The target is endonuclease YncB (thermonuclease family) from Rhodospirillales.

Target sequence: MEGDTLSIKGAPVRLMGIDAPDVGQKCRNRYGHELDCFRIATAVLASLIKDQEVTCTIAERDRNGQQLGECRVLGVDLGAAMVARGWAFAYRSLSPAYASSEAFAQSRRLGLWAGQVEKPWQWRSRQQREQAR

Starting binder: MNAFSPEGYESLSPEIAELIEALRDAFVEVADKKVAGGISADQYAEGMRVLSRYELKYLAGQEVDPEDLKEEIKKVVEKLRQ

Computed backbone of the complex, before any changes:
């Protein structure tokens, strides 16, 4: 389970259009102290679905068969919730749906926006380049 | 449905939204200061879990008792002090 991926009846579903901190990714709070932002973002998503019926609409599958979809609890879009609270970024090249949620979180300096954070896709690209040496 | 946008907040009770924001800010202030003192990611996440639960109820149009919200956040903040 991650801040952008949940388990539905034992099968993973990636929330389409968002990107949360990846395994091993840290950030810093407003005082410059390091936080385990992967673990916090994961816990936030877990709390939104705890003891709730989750409804997902699968939009597509990636080349590995990973389901990508939109999931809701009580009619609330979980992707929007994660982005608006600042615990995931809007991945606008895949979907424009969360741009307003991200602007809200950014303007209010919520979650990841309160301090220093590298975008997860940039962090992953840097990790891959370092591993390829 | 984009209830977590500035437009969504303006279309719901602004008093409850302002309370949620104030309590988040208070929790985050205490938690951020405690990070240098050894607070775990799990302790930080517990406050986020409480806030997320109330925010979900609020955005789903469910009744939010402001005194319950205040008391739950107070409990989480008190645990951070221990």
């Amino acid at each position: 389970m991650e801040g952008d991926t949940l388990s539905i009846k034992g099968a993973p579903v990636r929330l389409m259009g968002i990107d949360a901190p990846d395994v091993g990714q840290k950030c810093r709070n407003r005082y410059g102290h390091e936080l385990d932002c992967f673990r916090i973002a994961t816990a936030v998503l877990a709390s939104l679905i705890k003891d709730q019926e989750v409804t997902c609409t699968i939009a597509e599958r990636d080349r590995n068969g990973q389901q990508l979809g939109e999931c809701r609890v009580l009619g609330v879009d979980l992707g929007a919730a994660m982005v608006a609270r600042g615990w995931a970024f809007a991945y606008r090249s895949l979907s424009p749906a969360y741009a307003s949620s991200e602007a809200f979180a950014q303007s209010r300096r919520l979650g990841l926006w309160a301090g220093q954070v590298e975008k997860p896709w940039q962090w992953r690209s840097r990790q891959q380049r370092e591993q390829a040496r | 449905m984009n209830a977590f946008s500035p437009e969504g907040y303006e279309s719901l009770s602004p008093e409850i939204a302002e309370l949620i924001e104030a309590l988040r800010d208070a929790f985050v202030e205490v938690a951020d200061k405690k990070v240098a003192g050894g607070i775990s990611a799990d302790q930080y996440a517990e406050g986020m879990r409480v806030l997320s639960r109330y925010e979900l109820k609020y955005l789903a149009g469910q009744e939010v008792d402001p005194e319950d919200l205040k008391e739950e956040i107070k409990k989480v903040v008190e645990k951070l002090r221990q």

All structures here were computed rather than measured, and every statement about binding is a prediction from a modeled interface score.

The first mutant combined M48L and E55Q in the binder's second helix and ranked higher than the starting design. Leucine kept methionine's hydrophobic contacts with target Val44 and Trp87, while glutamine stayed against target Arg85 without glutamate's salt bridge. This comparison could not separate the two effects. The mutant became the parent, the best design so far and the basis for further mutations.

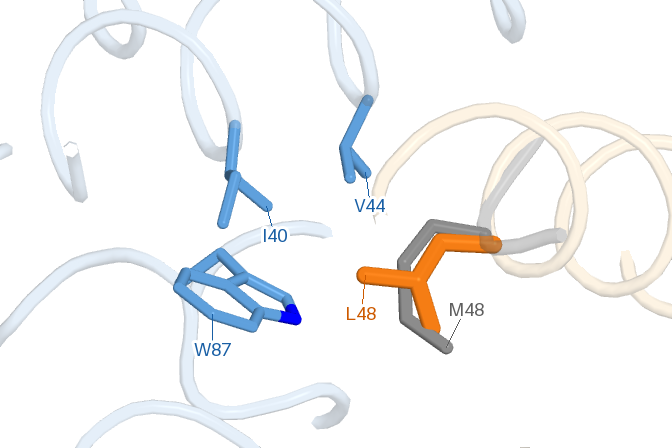
M48L near target Ile40, Val44 and Trp87, with the old side chain gray, the new one orange and target residues blue. Here and below, any dashes link polar atoms that lie close in one sampled model; the text goes by what most predictions agree on, which may be fewer bonds.

A36Q, in the first helix, gave a poorer predicted binder than the parent. Alanine had rested against target His33, whereas glutamine found no stable partner, and binder Asp32 lost a hydrogen bond to target Asn29. The longer side chain probably fitted badly, and alanine stayed.

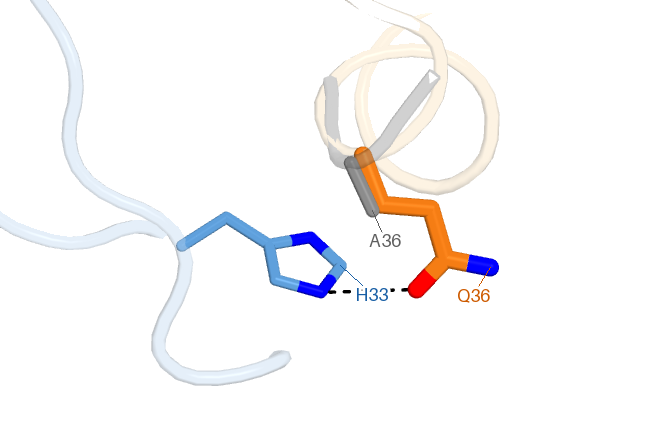
A36Q beside target His33.

With L59Q in the second helix, predicted affinity increased. Leucine had contacted target Val76, while glutamine only grazed it and target Arg85. Binder Ser52, however, gained a hydrogen bond to that arginine, so the benefit may have been indirect. L59Q was carried forward.

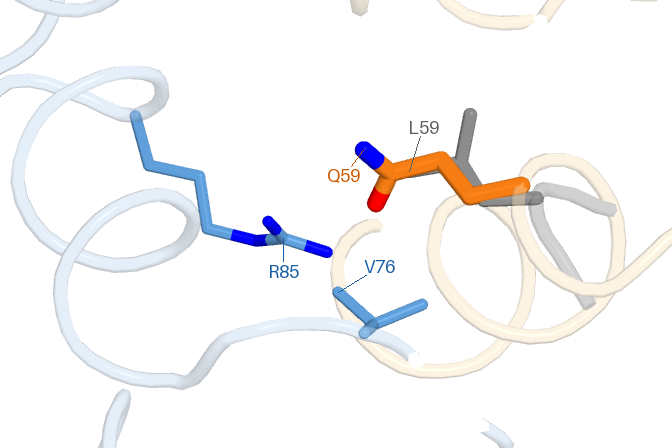
L59Q with target Val76 and Arg85.

The first-helix mutant E29D was superior by the score. Glutamate had only brushed target Arg30 and Tyr31, but aspartate formed a salt bridge with that arginine. The shorter side chain apparently positioned the same charge better. The parent now carried E29D, M48L, E55Q and L59Q.

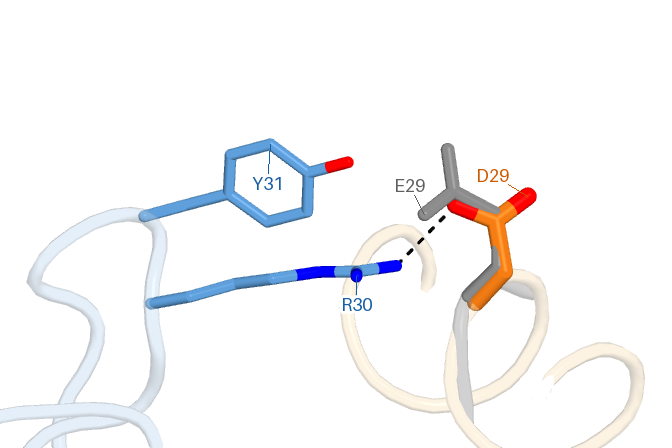
E29D near target Arg30 and Tyr31.

A36S ranked far lower and was discarded. Serine still touched target His33, but second-helix contacts with target Arg39, Ser47 and Arg85 were lost. Together with A36Q, this suggested a preference for a small nonpolar residue, although the local contacts did not explain so large a drop.

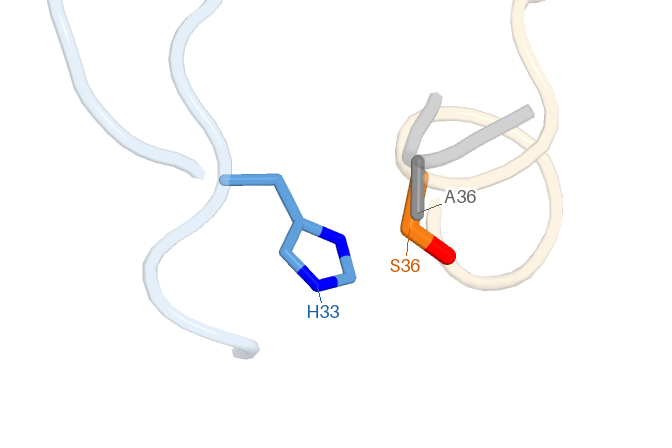
A36S next to target His33.

Predicted affinity decreased sharply with D32W in the first helix. The parent's aspartate hydrogen-bonded to target Asn29, lay against target Tyr31 and formed a salt bridge with target Arg30. The mutant could not be placed reliably on the target, plausibly because a bulky, neutral ring could not replace that polar network. Aspartate was retained.

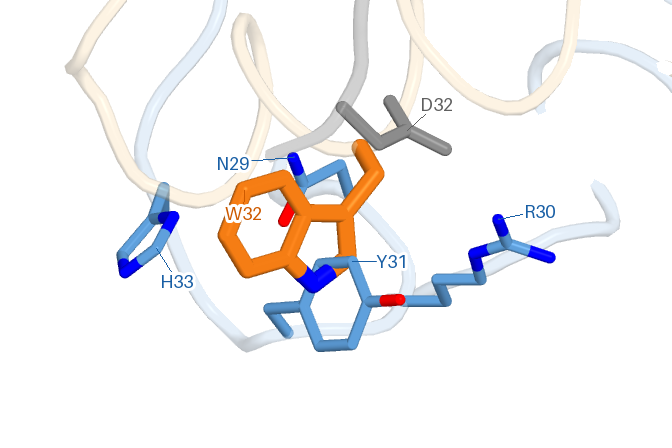
D32W overlaid on the parent's pose, with target Asn29, Arg30, Tyr31 and His33.

Pairing S52N with R53S in the second helix produced a much poorer predicted binder. Asparagine still hydrogen-bonded to target Arg85 but lacked serine's backbone hydrogen bond. Binder Arg53 had reached the backbone of target Ser47 and Lys50, whereas its short replacement held no lasting contact. The salt bridge from binder Glu21 to target Arg108 also disappeared. Neither mutation could be blamed alone, and neither was kept.

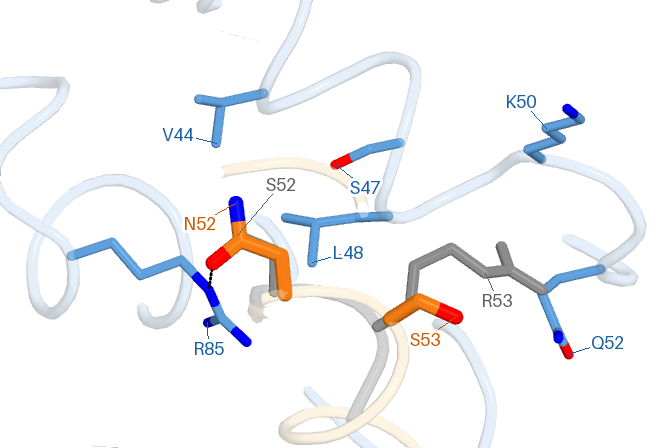
S52N and R53S among target residues including Ser47, Lys50 and Arg85.

The combination of L48V and R53N was far inferior by the score and was set aside. Valine preserved the contacts with target Val44 and Trp87 and added target Ile40, but asparagine lost arginine's hydrogen bonds to the target backbone. That loss was a plausible cause, though a cost from valine could not be excluded.

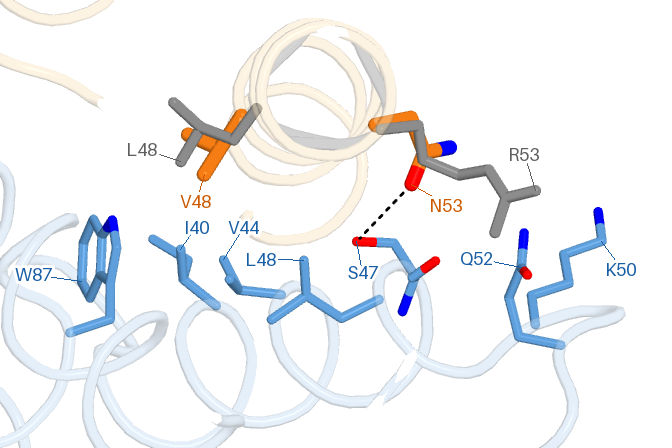
L48V and R53N with target residues including Ile40, Val44, Ser47, Lys50 and Trp87.

Q55E, a return to the starting residue, was expected to give a much weaker binder. The salt bridge to target Arg85 came back, but binder Ser52 no longer nestled against that arginine, nor binder Arg53 against target Ser47. The charge pair may have formed at the expense of neighboring packing. This single mutation showed that glutamine was preferred in this parent, and it stayed.

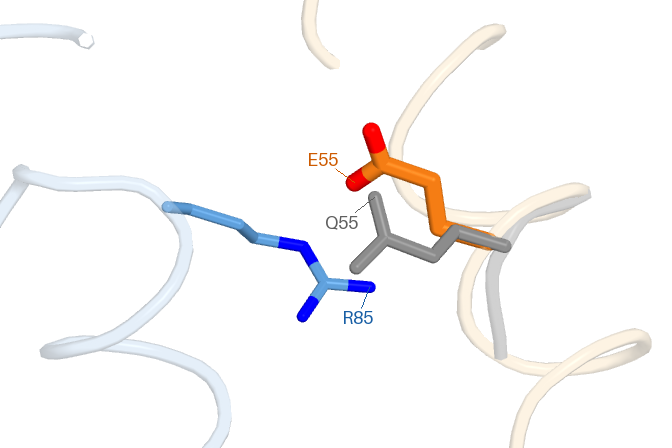
Q55E beside target Arg85.

At the same position, Q55V ranked lower and was dropped. Valine scarcely reached target Arg85, and contacts near the binder's N-terminus shifted. Taken with Q55E, this suggested that the site suited a side chain both long enough to meet the arginine and uncharged.

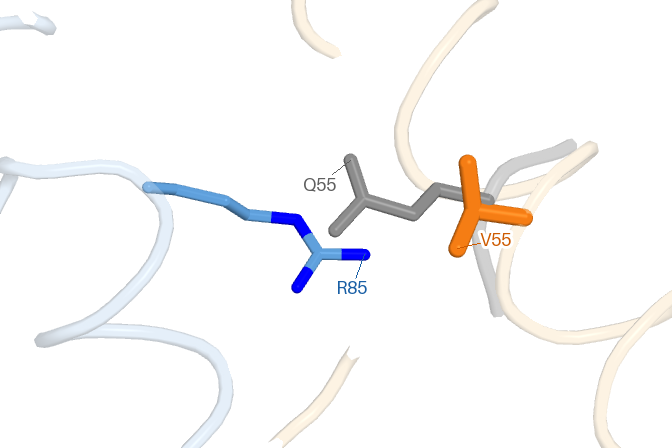
Q55V beside target Arg85.

When D32N and Q55M were made together, predicted affinity decreased greatly, and the parent stood. No trustworthy pose emerged, so the new contacts were unknown. Asparagine lacks the charge that paired binder Asp32 with target Arg30, a possible explanation consistent with D32W, but methionine may also have contributed.

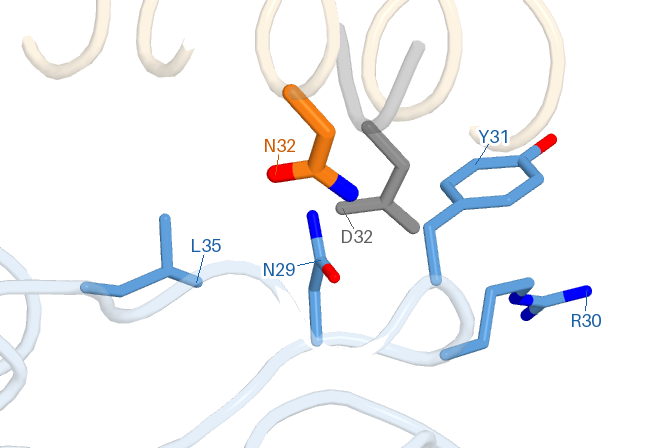
D32N with target Asn29, Arg30, Tyr31 and Leu35.

V35F, in the first helix, was a far poorer predicted binder. Phenylalanine kept valine's contacts with target His33 and Leu35 and added target Glu34. Binder Gln59 gained a hydrogen bond to target Arg85, but binder Ser52 and Arg53 both lost contacts. The large ring may have shifted how the binder sat, and valine was kept.

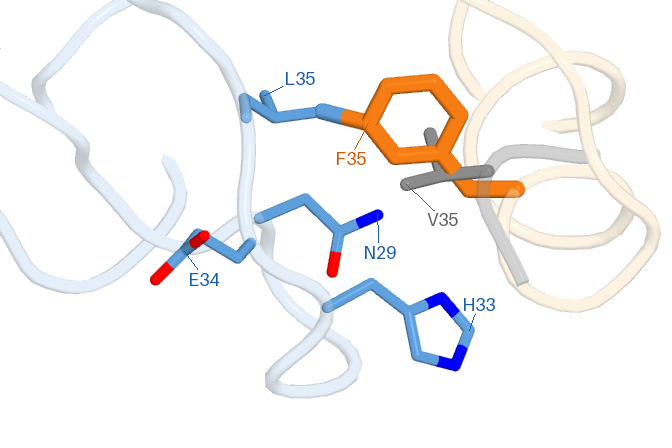
V35F near target Asn29, His33, Glu34 and Leu35.

The nearby mutation K33S was inferior by the score and was not adopted. Lysine had lain against target Tyr31, which serine hardly reached. Lysine's long hydrocarbon stem probably offered the aromatic ring a better packing surface.

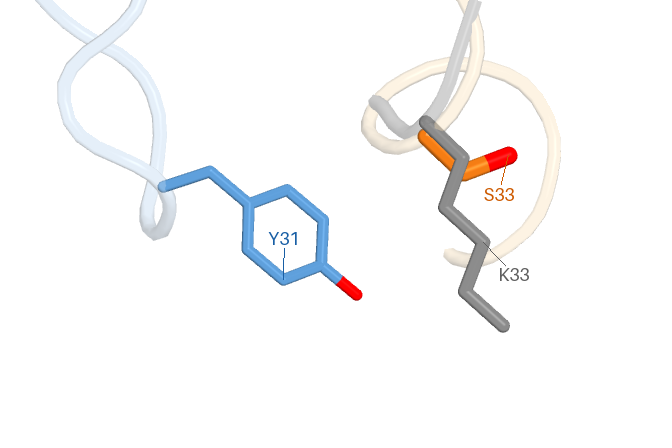
K33S next to target Tyr31.

A mutant with E21R in the first helix and R53T in the second ranked lower. Reversing the charge of binder Glu21 removed its salt bridge to target Arg108, and threonine made none of arginine's hydrogen bonds to the target backbone. Either loss could have mattered, and both mutations were rejected.

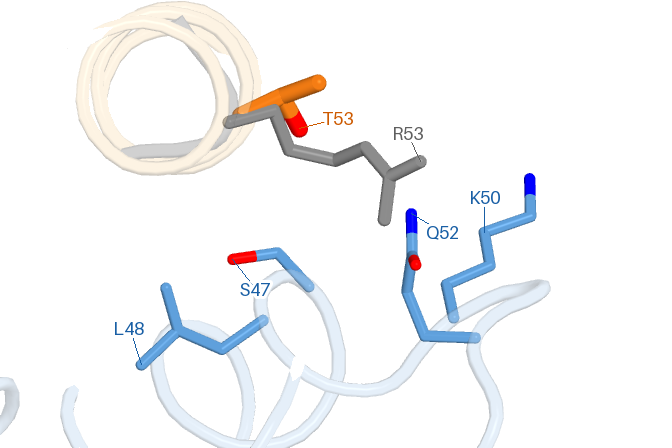
R53T with target Ser47, Leu48, Lys50 and Gln52.

Q59E left predicted affinity essentially unchanged. Glutamate turned a marginal contact with target Arg85 into a salt bridge, while binder Ser52 lost its packing there. Gain and loss may have canceled, and the parent kept glutamine.

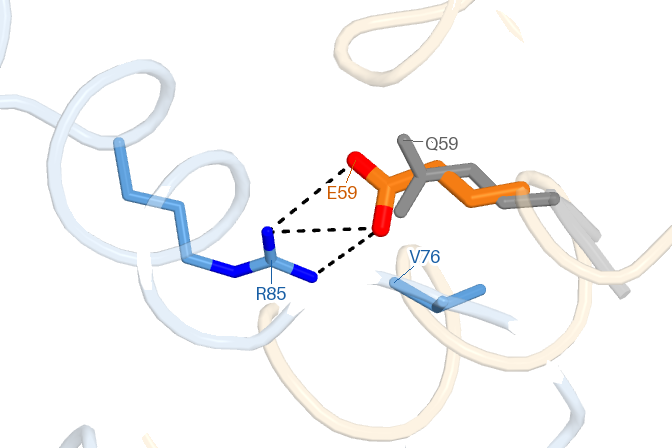
Q59E near target Val76 and Arg85.

The mutant carrying E21Y and V35N was expected to be a much weaker binder and was not taken forward. Tyrosine exchanged the salt bridge to target Arg108 for contact with target Phe104. Asparagine still met target His33 but lost target Leu35, a poor partner for a polar amide. The two contributions could not be separated.

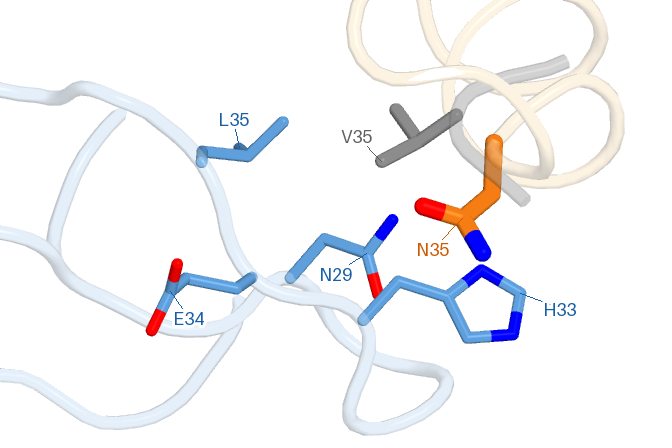
V35N with target Asn29, His33, Glu34 and Leu35.

The best design overall carried E29D, M48L, E55Q and L59Q. It ranked far higher than the start, and its interface was modeled with confidence.

Final binder: MNAFSPEGYESLSPEIAELIEALRDAFVDVADKKVAGGISADQYAEGLRVLSRYQLKYQAGQEVDPEDLKEEIKKVVEKLRQ

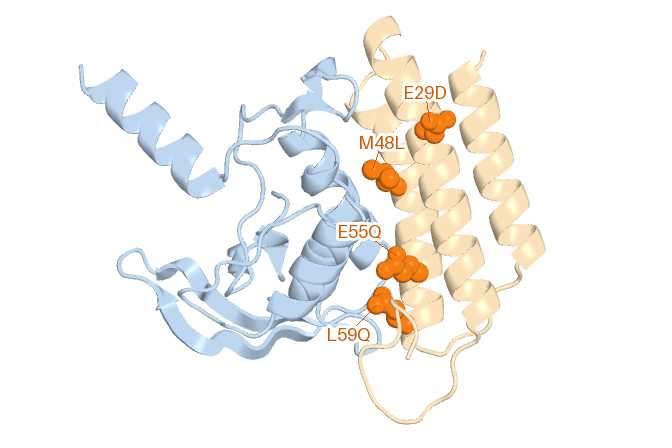
The final complex, with the target pale blue, the binder pale orange and side chains that differ from the start as orange spheres.

On the binder's first helix, the predictions favored aspartates at positions 29 and 32 facing target Arg30, the latter also hydrogen-bonding to target Asn29. They favored a long lysine at 33 against target Tyr31, and compact nonpolar residues, valine at 35 and alanine at 36, against the target strand bearing His33 and Leu35. On the second helix, they favored neutral glutamine at 55 beside target Arg85, and a polar residue over leucine at 59.

Leucine at binder position 48 against target Val44 and Trp87, serine at 52 against target Arg85, arginine at 53 reaching the target backbone, and glutamate at 21 paired with target Arg108 also appeared suitable, though these positions were changed only in double mutants. Binder Asp42, Tyr44 and Leu56 supplied further charge pairing and hydrophobic packing but were never varied.

The predictions argued against replacing binder Asp32, placing bulkier or polar residues at 35 and 36, and shortening the side chains at 33, 55 and probably 53. They gave no reason to add acids near target Arg85, where a salt bridge brought no gain from position 59 and came with a large predicted loss from position 55.